# Design review: a nanobody against the molybdopterin synthase sulfur carrier subunit

The starting design was a 121-residue nanobody that lay against its target, a gammaproteobacterial molybdopterin synthase sulfur carrier subunit, using both its CDR loops and its framework. All structures and binding changes here were computed, not measured.

Target sequence: MTPKNYFKILFFGRLRDFSKNIKNEIPVSDEIKCVEDVILYLDTLNPYLGKELRKPFTLVSVNKNLVKTDFPIVGGEEVAFLPPVTGG

Starting nanobody: QWQLVESGGGLVQAGGSLRLSCTASGFTVSLYLMGWYRQTAGNEREWVAFIDAGGNTIYADSVEGRFTISRDNAKNTVYLQMNSLKPEDTAVYYCAAIVVDDEEEEIYIYWGQGTPVTVSS

Folding the sequences together gives this model.
């Protein structure tokens, strides 16, 4: 039984280069109520990761559904960050 | 092999409308995350709209309420209906198919060649 005390965090593609020392779980707290709050929390751990996550075209999903950063979360969700594609 | 072909771009006056089409071959559009990006000179491509396999849609703030993404499964085609166009919407528009590999935590993106849209004031 997995307690709802954590958010599971996934980083795709090049974002993994910024997240090597960050746990894939973030504890639930009163300060984290939406996806934007997750980004702010991650920014405190690694400002370079936070900068990448705030790029205006980064995609984010909650439980495999694409969402905007104001999407509410409560605990136990999987939050995945998918980097913007730059020209290639 | 997977191919995406965009069409429907052109010159239009501000306040006007255009409908972009993206026809896929080699795969079925309804099985994947499909979307539209746009790019202005000197800038990175930015996403505009997506439609997932379940039919759920999401839009960038700058176009929400003006653009509508849809698909026609019989024609294997995704559309972008662009209404109330502004000069700021001037860009090359690209269709994309996005494949997310959860096991490898990788994203594979297949692009069309792009269709230019110019919105004159």
């Amino acid at each position: 039984m997995t307690p709802k005390n954590y958010f599971k965090i996934l980083f795709f593609g090049r974002l993994r280069d910024f997240s090597k020392n960050i746990k894939n779980e973030i504890p639930v707290s009163d300060e984290i109520k939406c996806v934007e709050d997750v980004i702010l929390y991650l920014d405190t751990l690694n400002p370079y990761l936070g900068k990448e996550l705030r790029k205006p075209f980064t995609l984010v999903s909650v439980n495999k559904n694409l969402v905007k950063t104001d999407f509410p979360i409560v605990g136990g969700e999987e939050v995945a960050f998918l980097p913007p594609v730059t020209g290639g | 092999q997977w191919q995406l072909v965009e069409s429907g771009g052109g010159l239009v006056q501000a306040g006007g409308s255009l409908r972009l089409s993206c026809t896929a071959s080699g795969f079925t559009v309804s099985l994947y995350l499909m979307g539209w990006y746009r790019q202005t000179a000197g800038n990175e491509r930015e996403w505009v709209a997506f439609i997932d396999a379940g039919g759920n849609t999401i839009y960038a703030d700058s176009v929400e309420g003006r653009f509508t993404i849809s698909r026609d499964n019989a024609k294997n085609t995704v559309y972008l209906q662009m209404n109330s166009l502004k000069p700021e919407d001037t860009a090359v528009y690209y269709c994309a198919a996005i494949v997310v590999d959860d096991e490898e935590e990788e994203i594979y993106i297949y692009w069309g060649q792009g269709t230019p849209v110019t919105v004159s004031s």

Numbering is sequential along each chain and follows no antibody scheme. Residues belong to the nanobody unless marked as the target's.

Leu33 of CDR1 and Phe50 and Ile58 of CDR2 gathered around target Leu66, while framework Trp47 covered target Phe57 and Leu59. In CDR3, Val100, Glu105 and Ile107 met target Phe12, and Ile109 rested on target Val85. Salt bridges joined Asp61 and Glu64 to target Lys68, Asp102 to target Lys64, and Glu106 to target Arg16. Each trial was compared with the template, the best design up to that point.

## Trial 1

Phe50Tyr, Val100Asp and Asp102Gly together were predicted to impair binding. The original residues had covered target Leu59, Leu66 and Phe12 and paired with target Lys64, and the variant could not be placed reliably. Adding polarity at nonpolar contacts while removing a charge partner probably hurt, though no single substitution can be blamed.

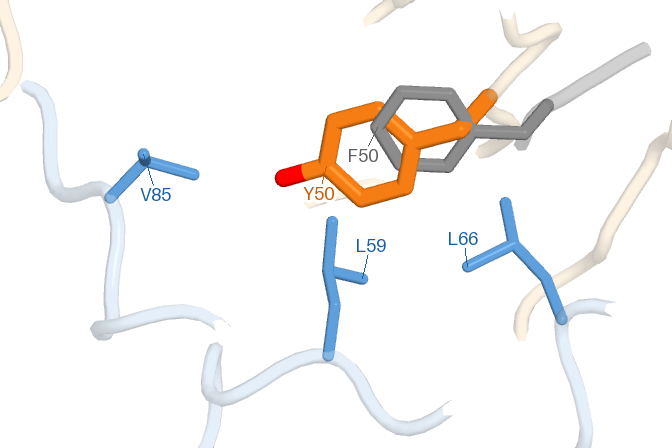
Phe50Tyr beside target Leu59, Leu66 and Val85, with the old side chain gray, the new one orange and target residues blue. Throughout, dashed lines are the polar contacts of just the one model drawn; the text follows the consensus of the predictions, so the two can differ.

## Trial 2

With Tyr59Asp, Val100Lys and Glu106Met, predicted affinity fell, and no dependable pose emerged. Tyr59 had hydrogen-bonded to target Lys68 through its backbone. Plausible costs included a charge beside target Phe12 and the loss of the acid paired with target Arg16.

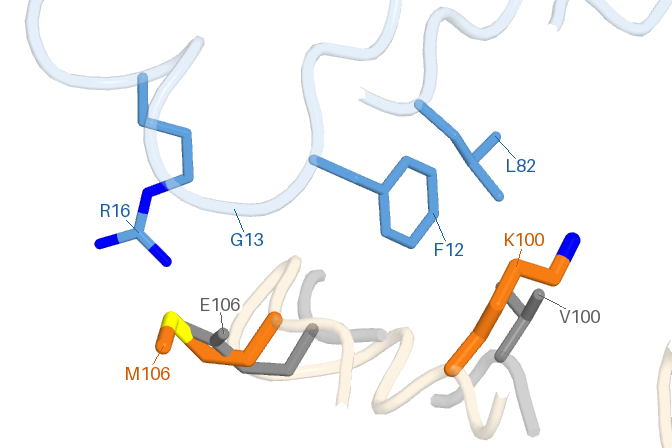
Val100Lys and Glu106Met with target Phe12, Gly13, Arg16 and Leu82.

## Trial 3

Ile98Leu in CDR3 left predicted binding about the same and was not kept. Both isomers only grazed target Leu59, so their branching apparently mattered little.

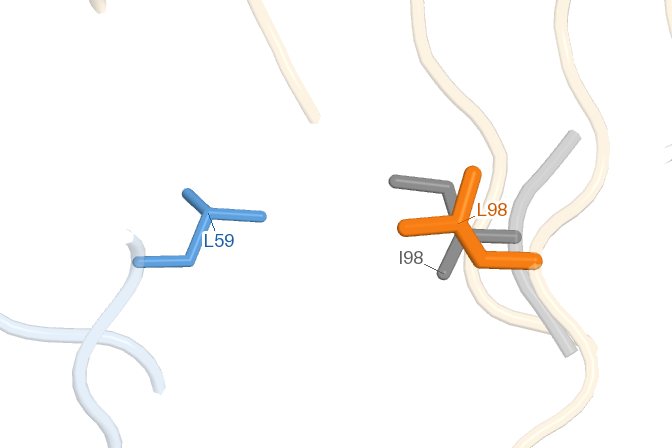
Ile98Leu near target Leu59.

## Trial 4

Leu33Asp was predicted to diminish binding. Leucine had lain against target Leu66, whereas the variant's placement was uncertain. A carboxylate is costly to remove from water, and a leucine neighbor would probably offer nothing in return.

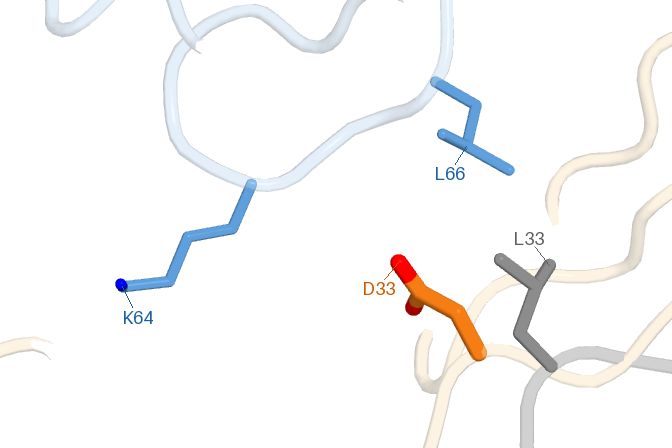
Leu33Asp with target Lys64 and Leu66.

## Trial 5

When Leu33Asp was combined with Glu105Leu and Ile107Tyr, the modelled interface deteriorated. Glu105 and Ile107 had both touched target Phe12, but their replacements could not be located with confidence. Leu33Asp had been unfavorable alone and may have been enough to cause the decline.

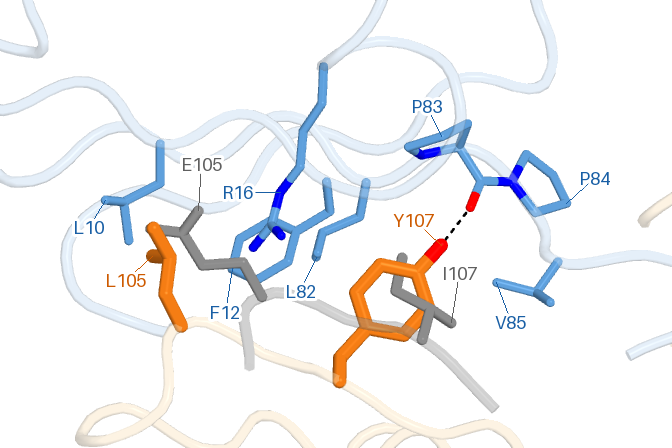
Ile107Tyr and Glu105Leu among target Phe12, Arg16, Leu82 and Pro83.

## Trial 6

Ile58Asp was expected to hurt binding. Isoleucine had spanned target Leu66, Val67 and Lys68, and without it no convincing pose was found. Even with a lysine nearby, this position seemed to need nonpolar bulk more than a charge.

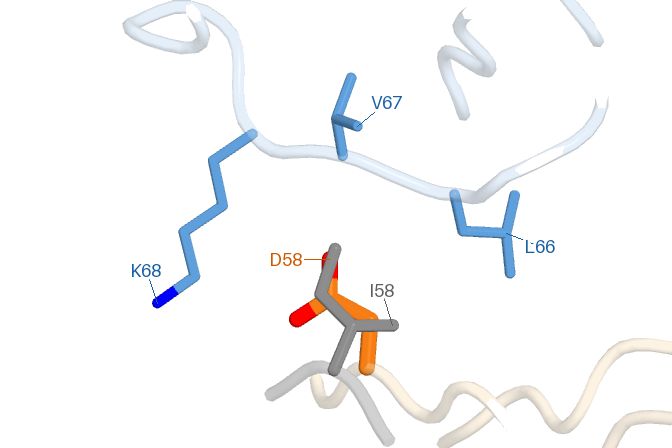
Ile58Asp beside target Leu66, Val67 and Lys68.

## Trial 7

Asp52Glu in CDR2 was predicted to boost binding and became the template. Aspartate had only brushed target Asn65, while glutamate hydrogen-bonded to the backbone of target Leu66, probably thanks to the reach of its extra methylene. In the framework, Tyr37 took over from Trp47 in packing against target Phe57 and bonding to its backbone, and Glu46 moved to target Pro56.

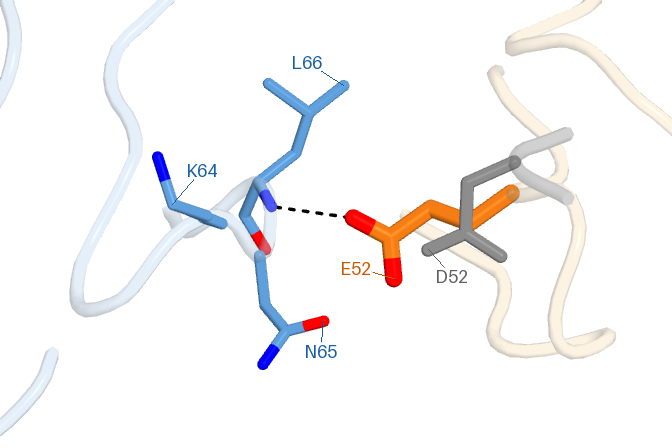
Asp52Glu with target Lys64, Asn65 and Leu66.

## Trial 8

After Glu52Ser, predicted affinity fell. Serine made no lasting contact, consistent with a need for reach here. Asn56 picked up the bond to the backbone of target Leu66, but that apparently did not compensate, and Tyr37 lost its hold on target Phe57.

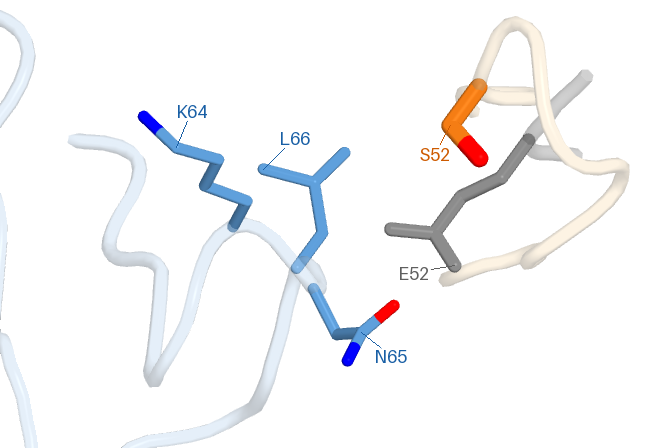
Glu52Ser with target Lys64, Asn65 and Leu66.

## Trial 9

Leu33Gln was predicted to impair binding severely, leaving no trustworthy pose. Since a neutral amide and an acid had both fared poorly, the likely problem was the loss of leucine's hydrophobic fit against target Leu66, more than charge itself.

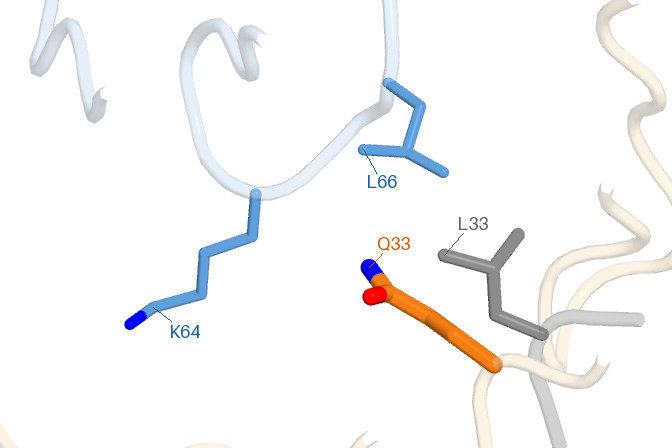
Leu33Gln beside target Lys64 and Leu66.

## Trial 10

Glu52Leu, Glu105Ile and Tyr110Thr jointly were predicted to diminish binding. Leu52 touched target Leu66 but could not supply glutamate's hydrogen bond. Ile105 stayed on target Phe12 while losing the backbone bond with target Gly13 and the salt bridge that Glu105 made to target Arg16 in this template. Thr110 gave up tyrosine's contact with target Gly87. Any of these losses could have contributed.

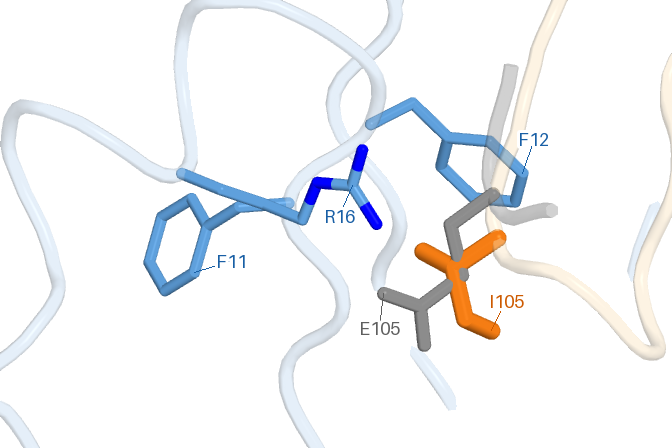
Glu105Ile with target Phe11, Phe12 and Arg16.

## Trial 11

Ile107Tyr made little difference to predicted affinity, and the template stood. Tyrosine still met target Phe12 and Leu82, but a hydrogen bond to the backbone of target Pro83 replaced the backbone pairing with target Val85. Glu105 also let go of target Phe12 and Gly13, so gains and losses may have cancelled.

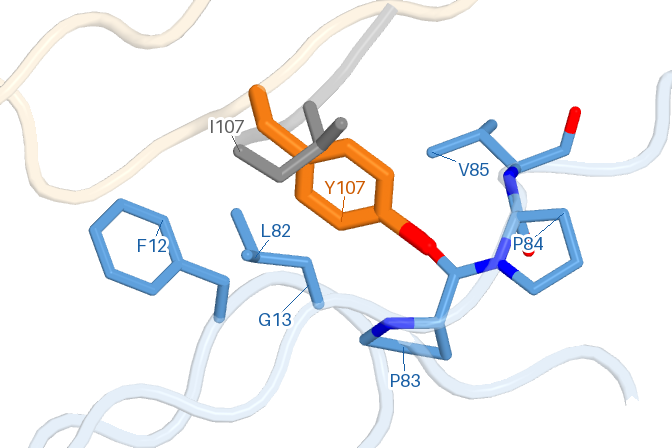
Ile107Tyr among target Phe12, Gly13 and Leu82 through Val85.

## Trial 12

With Ile107Leu the modelled interface improved, and the substitution was carried forward. Leucine retained the packing against target Leu82 and Pro84 and the backbone bond with target Val85, but no longer touched target Phe12. These contacts did not explain the gain.

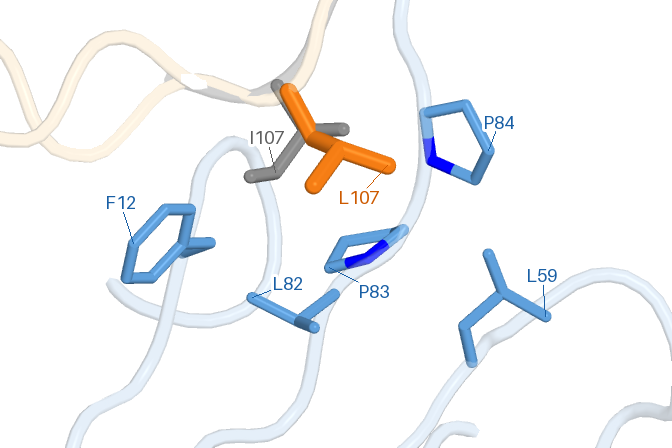
Ile107Leu with target Phe12, Leu59, Leu82, Pro83 and Pro84.

## Trial 13

Leu107Met was expected to hurt binding. Methionine lay along target Leu82, Pro83 and Pro84, but the backbone bond with target Val85 disappeared, as did the contact of Trp111 with target Thr86. The more flexible chain may have steadied this segment less well, and unlike tyrosine it offered no replacement hydrogen bond.

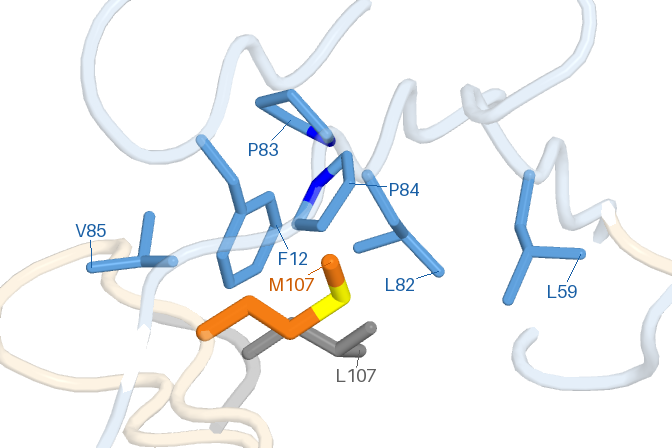
Leu107Met with target Phe12, Leu59 and Leu82 through Val85.

## Trial 14

On substituting Glu52Tyr, predicted affinity fell sharply. The variant had no reliable placement, so the cause was uncertain. A bulky ring may have been unable to fit where glutamate reached the backbone of target Leu66.

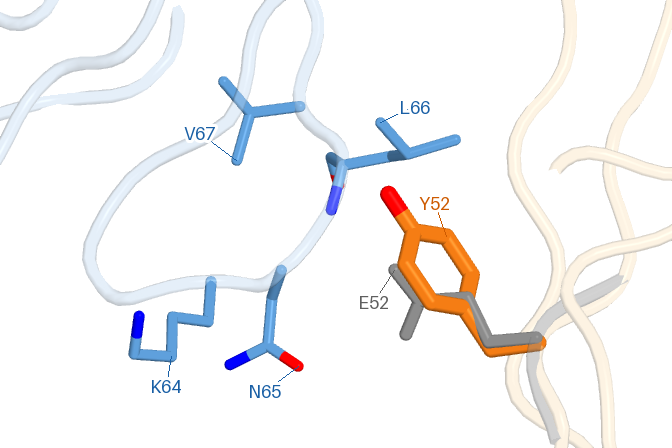
Glu52Tyr laid onto the earlier design's pose, beside target Lys64 through Val67.

## Trial 15

Tyr110His in CDR3 made the modelled interface deteriorate markedly. Histidine did not maintain tyrosine's contact with target Gly87. Hydrogen bonds also vanished between Tyr37 and target Phe57, Glu105 and target Arg16, and Leu107 and target Val85, suggesting that the change unsettled the surrounding interface.

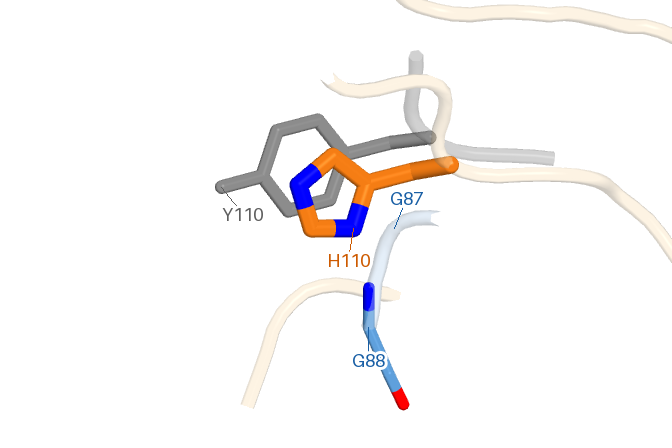
Tyr110His near target Gly87 and Gly88.

## Trial 16

Ile109Tyr was predicted to improve binding and entered the template. Isoleucine had touched target Pro84 and made backbone bonds with target Val85 and Gly87, whereas tyrosine simply rested on target Val85 in a shifted pose. Tyr37 moved from target Phe57 to target Val85, Glu44 met target Thr86, and Glu46 returned to target Phe57. The benefit probably came from this broader repacking.

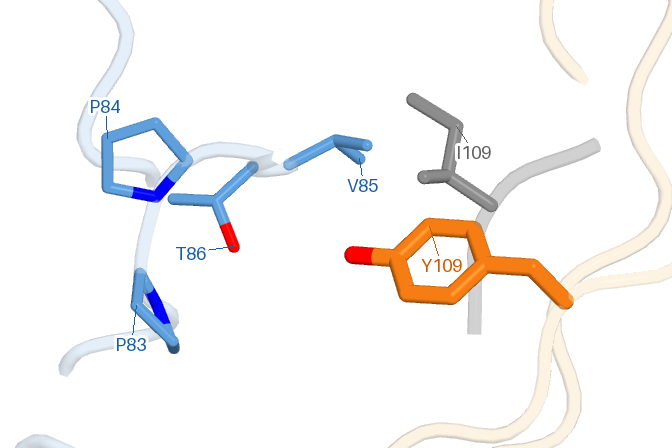
Ile109Tyr with target Pro83 through Thr86.

## Trial 17

Ile98Leu, retried on this template, left predicted affinity essentially unchanged and was not adopted. Leucine skimmed target Leu59, where isoleucine now had no stable contact. Elsewhere, Arg45 reached target Val85, and Asp102 came near the like charge of target Glu78.

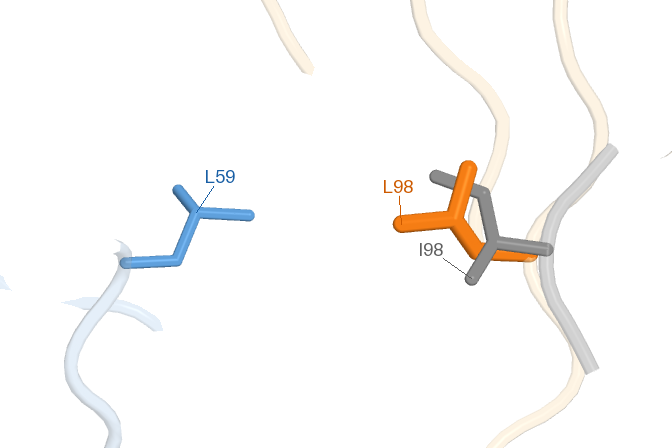
Ile98Leu beside target Leu59.

## Trial 18

With Ile98Leu, Asp102Glu and Leu107Ile together, predicted affinity rose, and all three were kept. Glu102 preserved the salt bridge to target Lys64 and added packing against target Phe12, despite lying near target Glu78. Leu98 made no persistent contact, and Ile107 met target Phe12 and Leu82 just as leucine had in this pose. The contacts pointed to Glu102, but no variant isolated its effect.

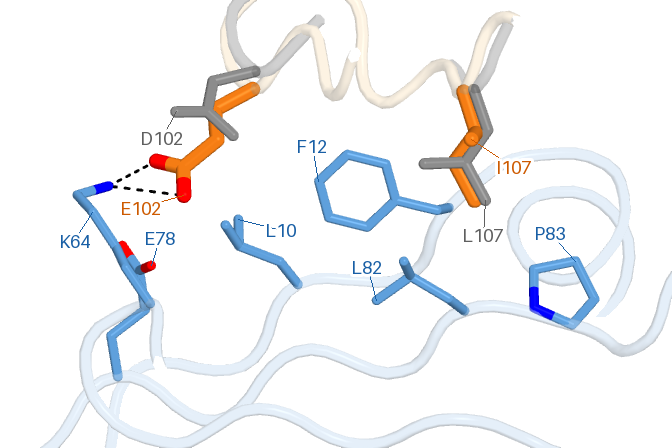
Asp102Glu and Leu107Ile among target Phe12, Lys64, Glu78 and Leu82.

## Trial 19

Glu102Asn, Glu106Tyr and Ile107Lys were predicted to diminish binding greatly, and no credible pose remained. The set removed the acids paired with target Lys64 and Arg16 and put a charge where isoleucine had met target Phe12 and Leu82. Each was a plausible cost, but their shares could not be separated.

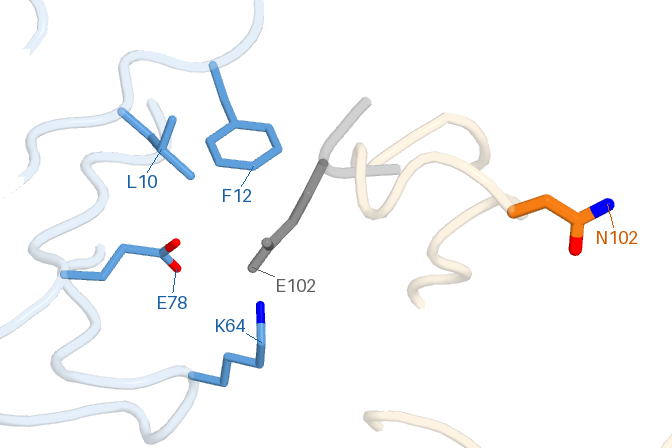
Glu102Asn laid onto the earlier design's pose, with target Leu10, Phe12, Lys64 and Glu78.

## The resulting design

The best design came from trial 18 and differed from the start by Asp52Glu, Ile98Leu, Asp102Glu and Ile109Tyr, position 107 having returned to isoleucine. Its predicted binding was far better than the starting design's, and its interface was modelled with confidence.

Final nanobody: QWQLVESGGGLVQAGGSLRLSCTASGFTVSLYLMGWYRQTAGNEREWVAFIEAGGNTIYADSVEGRFTISRDNAKNTVYLQMNSLKPEDTAVYYCAALVVDEEEEEIYYYWGQGTPVTVSS

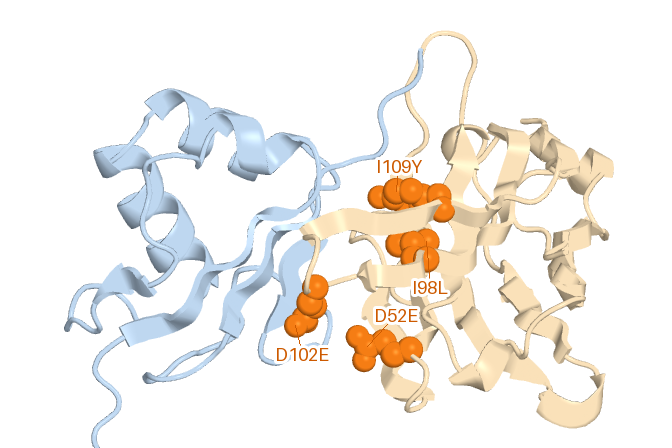
The whole final complex, with the target pale blue, the nanobody pale orange and side chains that differ from the start as orange spheres.

## What this target wants from a binder

The predictions favored hydrophobic cover across the site: Leu33, Trp47, Phe50 and Ile58 over target Phe57, Leu59 and Leu66; Val100 and Ile107 around target Phe12 and Leu82; and aromatic Tyr37, Tyr109 and Trp111 around target Val85. Position 107 accepted isoleucine, leucine or tyrosine, while methionine fared worse than leucine.

Around those patches, they favored acids with enough reach. Glu52 bonded to the backbone of target Leu66, and Asp61, Glu64, Glu102 and Glu106 met the positive charges of target Lys68, Lys64 and Arg16, although those salt bridges were never tested singly.

They argued against polar residues at 33, aspartate at 58, and short or aromatic side chains at 52. Tyr110 also looked worth keeping, despite making no steady contact in the final pose. On the weaker evidence of combined substitutions, they disfavored charges at 100 and 107 and the removal of CDR3's acids.